# What a nanobody needs against photosystem I subunit IV

A tyrosine in a loop of this target is the first thing to look at: it is large, aromatic and still polar at its hydroxyl, so a binder can both stack grease against it and hydrogen-bond to it. The target is photosystem I reaction center subunit IV, a small protein of the photosynthetic machinery, and the binder is a nanobody.

Target: MSEQDNFIEKGSKVKILRSESYWYQDSGTVLKVESDSNCIYPVLVRFDKVNYAGVNTNSFSKQELSFIS

Starting nanobody: QVQLVETGGGLVQAGGSLRLSCVASGGTSSIVSVGWFRQAPGKERDFVAGIIWSDGKAYYQDSVKGRFTISRDNAKNTVYLQMNSLKPEDTAVYYCKADVRIPGNPYGIYEVWGRGTLVTVSS

Computed backbone of the complex, before any changes:
Amino acid sequence: MSEQDNFIEKGSKVKILRSESYWYQDSGTVLKVESDSNCIYPVLVRFDKVNYAGVNTNSFSKQELSFIS
Amino acid sequence: QVQLVETGGGLVQAGGSLRLSCVASGGTSSIVSVGWFRQAPGKERDFVAGIIWSDGKAYYQDSVKGRFTISRDNAKNTVYLQMNSLKPEDTAVYYCKADVRIPGNPYGIYEVWGRGTLVTVSS
């Protein structure tokens, strides 16, 4: 875990580090961080662009994200 | 959990055809969409074609329009990629990917990938 995980909250801008993700190295805005400790992908991220299916959100773990601002 | 397995890859001459299959299992009612992606050596994984699970609407990268067709068979939980008029630049490992709803989270979506199938197009 990095120190950047401490800044990831609703409204944070983040970069996607999941190398197999469609969104890899794109940036997005955190919409919600699930409080349930059993949720493996608690960070919901919204992107400005949509993917091929019109989807503009995806869920990640904090380890898969890099805080930008 | 949703699992995806691709089959149908192989060696084919330029101008030939192949049909790839992506068989989905486990929790398939949670699938929002399925797409095919490809990765050539030394390159990033690129979108090829996708299909929306709810209405069957298909989308294609410009370079494959008119040559590739994505379709699905709901009874078999299988998505197909029919690849016609193949070119050497279509050589890549082809992956299927599903966007899947997280149980109990109406806005949560995660990505599931298959292991890929190699397509080699010789000139």

That tyrosine is the target's Y52. Around it lie A53, the loop residues R18, E20, S21, Y22, C39 and Y41, and the strand residues L44, N58 and S59. Binder residues are numbered straight along the chain, not by an antibody scheme. Everything here is computed: the structures are models, and better or worse means a predicted interface score, not a measured affinity.

In the starting model, the binder's G35, F37, F47 and Y59 met the target's Y52. Its CDR3 ran along the strand residues, and E111 near the end of that loop formed a salt bridge with the target's R18.

## CDR3 beside the strands and R18

The first design made two CDR3 changes, I102Y and I109D. Predicted binding was greatly reduced, and the start remained the parent. I109 had rested on the target's V55 and N58 and hydrogen-bonded to S59 through its backbone, while I102 made only slight contact with Y41 and S59. The new loop was not placed with confidence. One likely problem is D109, which puts a charge where a greasy side chain had met V55.

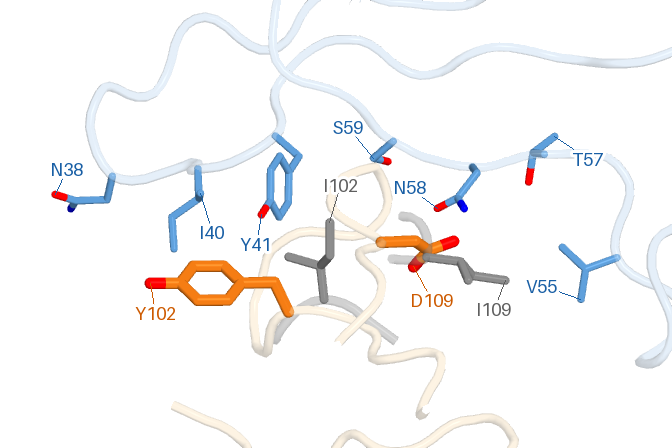
I102Y and I109D beside target residues Y41, V55, N58 and S59, with the old side chains gray, the new ones orange and the target's residues blue. Here and below, any dashes link polar atoms that lie close in one sampled model; the text follows the consensus of the predictions, so the two can differ.

Next came S33F in CDR1 with E111L in CDR3. This too greatly reduced predicted binding, so the parent stood. E111 had been the busiest side chain in the interface, paired with the target's R18 and hydrogen-bonded to S21 and to the backbone of Y22. Leucine can do none of that, which probably hurt. S33 had only grazed Y52 and A53, and the model gave no reliable view of what F33 did there.

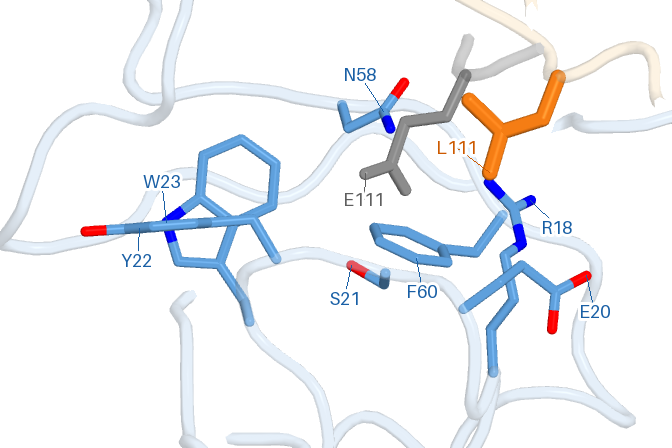
E111L near target residues R18, S21, Y22 and N58.

## CDR1 and its neighbors around Y52

A triple change followed: S33V in CDR1, Y59L in CDR2 and D99S in CDR3. Predicted binding was again greatly reduced, and the parent was kept. Y59 had lain against the target's Y52, and D99 had hydrogen-bonded to N51. Leucine gives up an aromatic ring and serine gives up a charge, either of which could matter, but the uncertain pose doesn't separate the three.

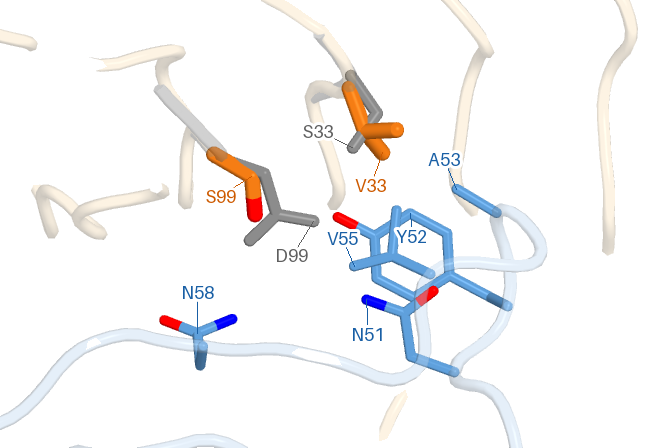
S33V and D99S, laid onto the earlier design's pose, near target residues N51, Y52 and A53.

The design with S33T and G35P, both in CDR1, greatly improved predicted binding and became the new parent. G35 had offered Y52 a backbone hydrogen bond; P35 rested its ring against that tyrosine instead. T33 still made only slight contact with Y52 and A53. Elsewhere, the binder's K97 and D99 now hydrogen-bonded to Y52, and E111 to N58, though E111's salt bridge with R18 and I52's contact with A53 were gone. A plausible reading is that more nonpolar surface on Y52 helped, but the two changes were never separated.

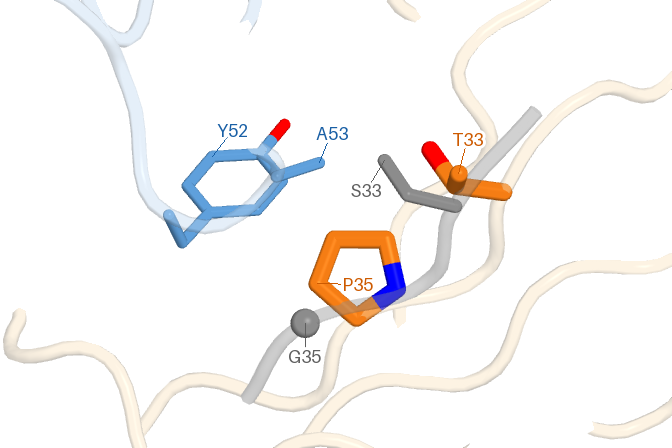
S33T and G35P beside target residues Y52 and A53.

From that parent, D99A and N105P, both in CDR3, left predicted binding greatly reduced, so neither was carried forward. D99 had been hydrogen-bonding to the target's Y52 and N105 to E34. Neither alanine nor proline has a side chain that can hydrogen-bond, so both links were probably lost, although the new pose was too uncertain to confirm it.

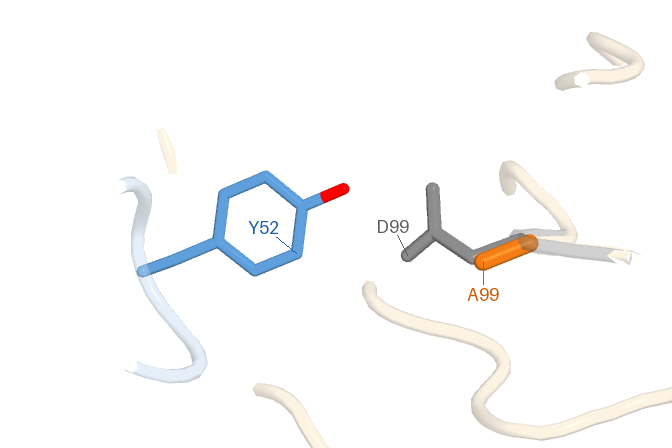
D99A, laid onto the earlier design's pose, beside target residue Y52.

## The middle and end of CDR3

Then three changes arrived together: Y59V in CDR2, with Y107G and I109T in CDR3. Predicted binding was improved, and all three entered the parent. On paper Y107G looks costly, since Y107 had lain on the target's L44 and its backbone had bonded to T57, while G107 only brushed T57 and N58. But the loop resettled. The backbone of T109 bonded to R18 and N58 in place of S59, I102 came to rest on Y41, N105 switched from E34 to the backbone of Y41, and E111 regained its salt bridge with R18. That restored charge pairing may be part of the gain; which change brought it about is unknown.

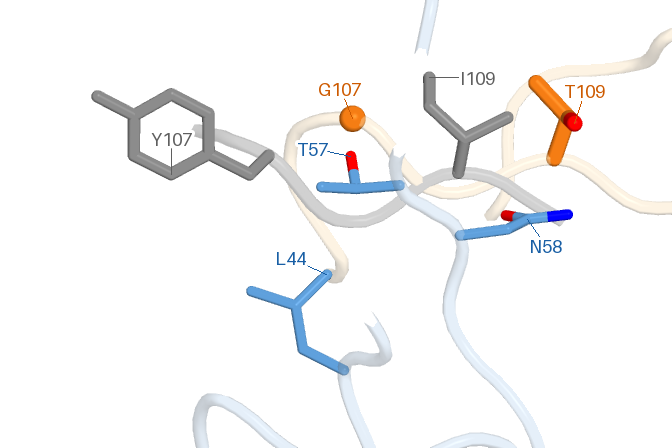
Y107G and I109T near target residues L44, T57 and N58.

N105L with T109R, again in CDR3, greatly reduced predicted binding, and the parent held. N105 had used its side chain to reach the backbone of the target's Y41, and leucine has no polar group to do so. T109 sat close to the target's R18, so a second positive charge there was probably unwelcome as well. The model gave no dependable pose.

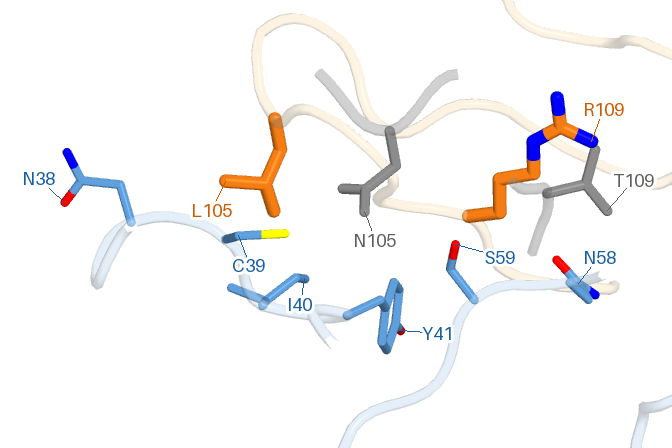
N105L and T109R near target residues Y41, N58 and S59.

The next design carried three CDR3 changes, D99E, G107P and E111Y. Predicted binding was greatly reduced and the parent remained. D99 had both touched and hydrogen-bonded to Y52; glutamate keeps the charge but is longer, and may not fit as well. E111Y is easier to judge, because tyrosine cannot replace the salt bridge with the target's R18. G107 had made only slight contact, so the part played by proline there is unclear.

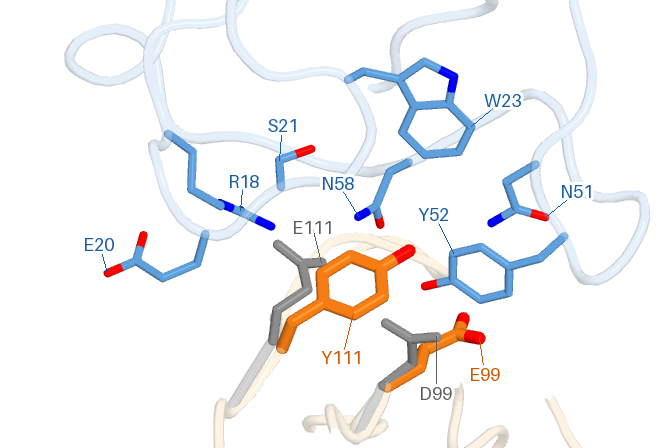
D99E and E111Y, laid onto the earlier design's pose, near target residues R18, S21, Y52 and N58.

G108Y and Y110W put two bulky aromatics into CDR3, and predicted binding was greatly reduced; the parent stayed. This time the contacts could be read. Y108 gained backbone hydrogen bonding with the target's S59, and E111 gained a bond to the backbone of Y22. Against that, W110 lost the slight contact Y110 had made with R18, and E111 no longer rested on E20. Those small losses don't explain so large a drop.

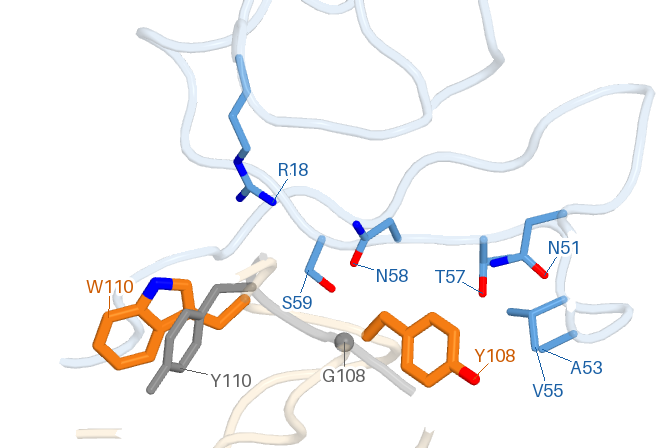
G108Y and Y110W near target residues R18, N58 and S59.

With N105K and G107S in CDR3, predicted binding was essentially unchanged, and the parent was retained. K105 kept the hydrogen bond to the backbone of the target's Y41, and S107 still just grazed N58. Lysine, like asparagine, is polar and can hydrogen-bond, which probably explains why it was tolerated where leucine and proline had come with heavy losses.

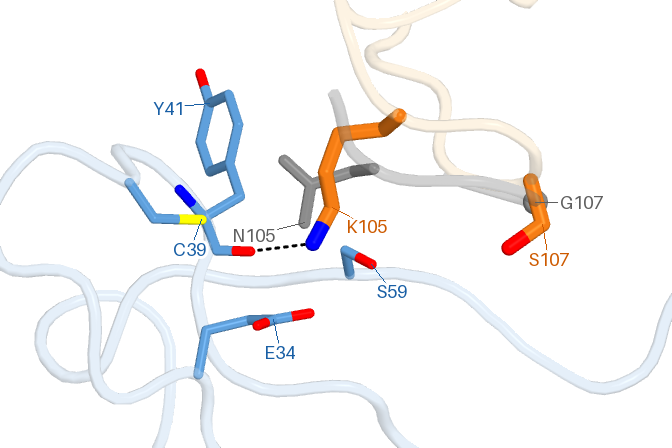
N105K and G107S near target residues E34, Y41 and S59.

## CDR1 and CDR3 together

The design with T33S, P35G and E111P returned both CDR1 positions to their starting residues and changed the CDR3 glutamate. Predicted binding was greatly reduced, leaving the parent in place. P35 had been resting on Y52, and E111 had held R18 in a salt bridge while hydrogen-bonding to N58. Proline at 111 removes the charge, a likely cost, but the CDR1 reversals may have added to it.

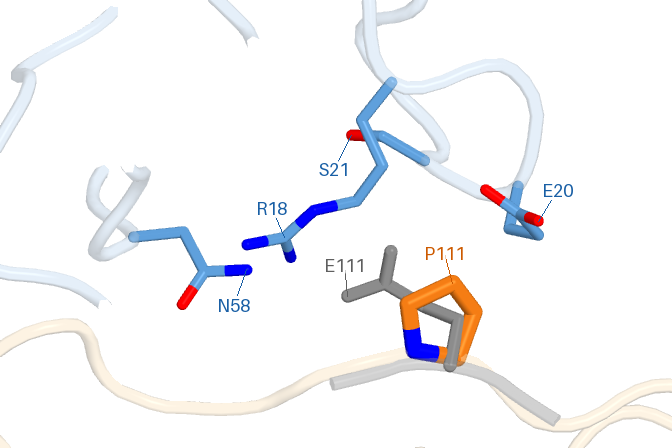
E111P, laid onto the earlier design's pose, near target residues R18, E20, S21 and N58.

P35L in CDR1 was then tried with D99V in CDR3. Predicted binding was greatly reduced, and the parent was unchanged. Both parent residues touched the target's Y52, and D99 also hydrogen-bonded to it. Valine cannot supply that bond, so its loss is a fair suspect; whether leucine at 35 did harm on its own can't be told.

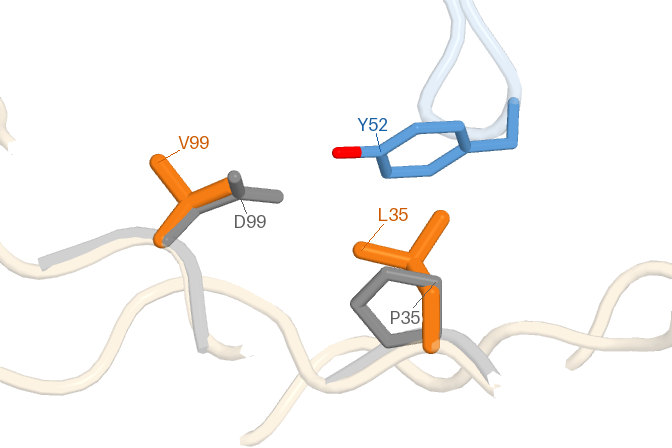
P35L and D99V, laid onto the earlier design's pose, beside target residue Y52.

T33E in CDR1, with G107D and T109S in CDR3, also greatly reduced predicted binding, and the parent survived. T33 had only brushed Y52 and A53, neither of which offers a positive charge to a glutamate. That may be the trouble, though two new acids came at once. T109S is a mild swap that keeps the hydroxyl, and the contacts don't show whether it mattered.

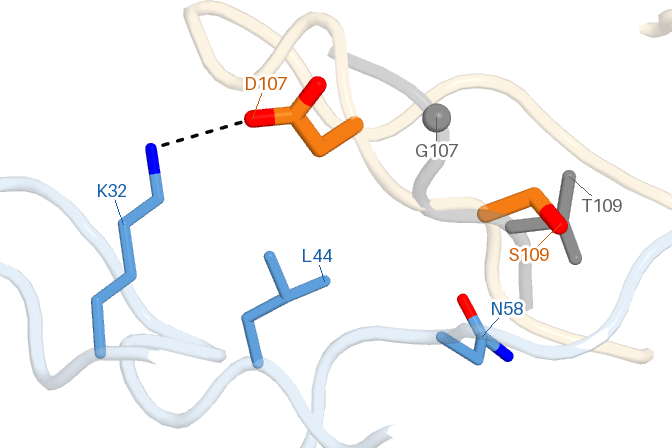
G107D and T109S near target residues K32, L44 and N58.

A simpler pairing, T33E with T109I, fared no better: predicted binding was greatly reduced and the parent was kept. Glutamate at 33 again faced Y52 and A53 without a charge partner. Isoleucine restored the starting residue at 109, in a loop that had since rearranged, and gave up threonine's hydroxyl near N58. Either could have contributed.

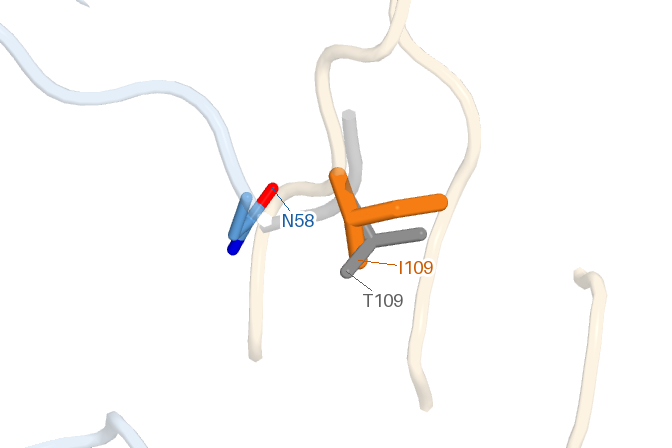
T109I beside target residue N58.

P35I in CDR1 and K97V at the start of CDR3 greatly reduced predicted binding, so the parent stayed. I35 still rested on Y52, as P35 had. K97, however, had hydrogen-bonded to Y52, and V97 made no steady contact with the target. The binder's R45 picked up a bond to the backbone of S19, evidently without making up the difference. Losing a polar partner for Y52 is the clearest change, though P35I may share the blame.

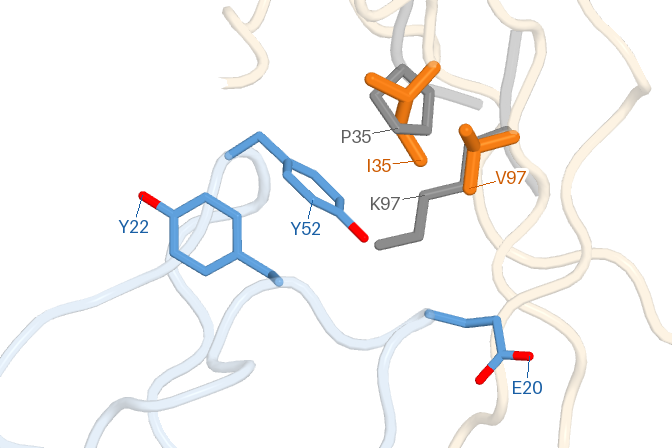
P35I and K97V near target residues E20, Y22 and Y52.

N105L and T109R then returned with E111D added, all in CDR3. Predicted binding was greatly reduced, and the parent remained. The first two changes had already failed to hold up together, so this says little about aspartate by itself. It keeps the negative charge that pairs with the target's R18, but is shorter than glutamate and may not reach as well.

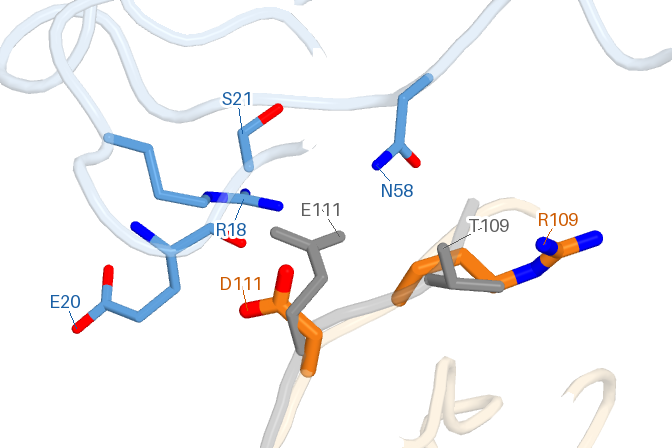
T109R and E111D, laid onto the earlier design's pose, near target residues R18, E20, S21 and N58.

## CDR2 and the heart of CDR3

G50V in CDR2 came with G107S in CDR3. Predicted binding was improved, and both changes joined the parent. G50 had made no steady contact with the target, whereas V50 rested on Y52, adding nonpolar surface there. S107 made only slight contact, with L44 and N58. Since G107S had been neutral alongside N105K, valine is the likelier source of the gain, but this pair was not split. E111 also gained a hydrogen bond to the backbone of Y22 and lost its contact with E20.

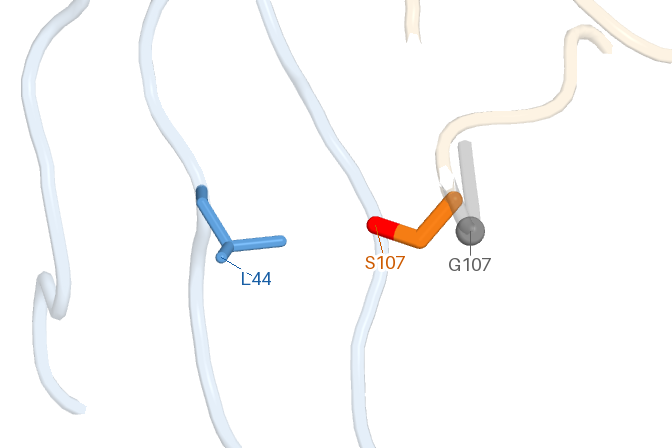
G107S beside target residue L44.

Last, P35L in CDR1 was combined with I102M in CDR3. Predicted binding was greatly reduced, so the parent stood. P35 had rested on Y52 and I102 on Y41. Leucine and methionine are both greasy too, so losing nonpolar character can't be the explanation, and the uncertain pose offers no other.

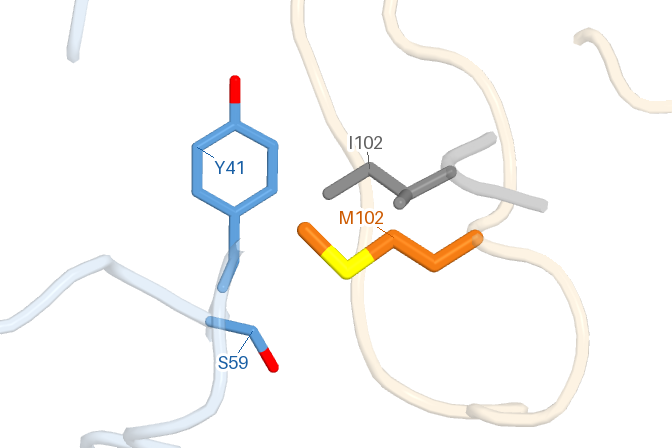
I102M near target residues Y41 and S59.

The best design overall was therefore the one that added G50V and G107S, carrying T33, P35, V50, V59, S107 and T109. Its predicted binding was greatly improved over the start.

Final nanobody: QVQLVETGGGLVQAGGSLRLSCVASGGTSSIVTVPWFRQAPGKERDFVAVIIWSDGKAVYQDSVKGRFTISRDNAKNTVYLQMNSLKPEDTAVYYCKADVRIPGNPSGTYEVWGRGTLVTVSS

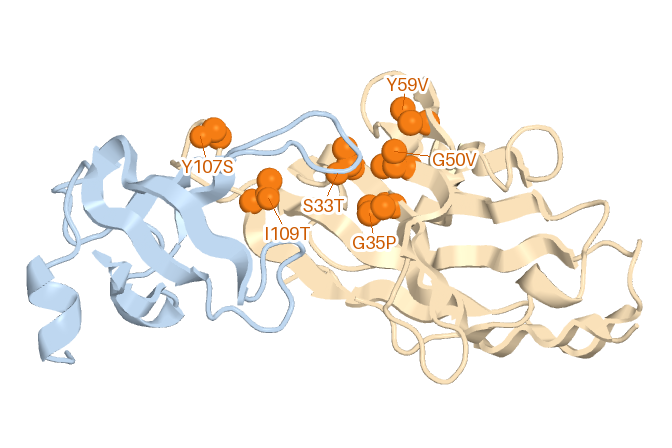
The whole final complex, with the target pale blue, the binder pale orange and the side chains that differ from the start shown as orange spheres.

## What this target wants from a binder

The predictions favor surrounding the target's Y52 with nonpolar surface and giving it polar partners. In the final model P35, F37, F47 and V50 supply the surface, while K97 and D99 supply hydrogen bonds. Proline is the best choice seen at 35, and every design that replaced it did much worse, though always with another change. Serine, alanine, glutamate and valine at 99 all came with large losses, also in company, so aspartate is the safe choice. Glutamate at 33 is best avoided.

At the other end, keep E111 for the target's R18. Leucine, tyrosine, proline and aspartate all accompanied large drops, which suggests that both charge and length matter. Position 105 wants a polar side chain that can reach the backbone of Y41: asparagine or lysine, not leucine or proline. T109 is worth keeping, since arginine, serine and isoleucine all appeared in much weaker designs, though never alone. I102, resting on Y41, is also best left as it is.

Position 107 accepts glycine or serine, while proline and aspartate there came with heavy losses. Bulky aromatics at 108 and 110 are a poor bet as a pair. Which member of each combination mattered most is still open, and single changes at 35, 50 and 109 would be the most informative next designs.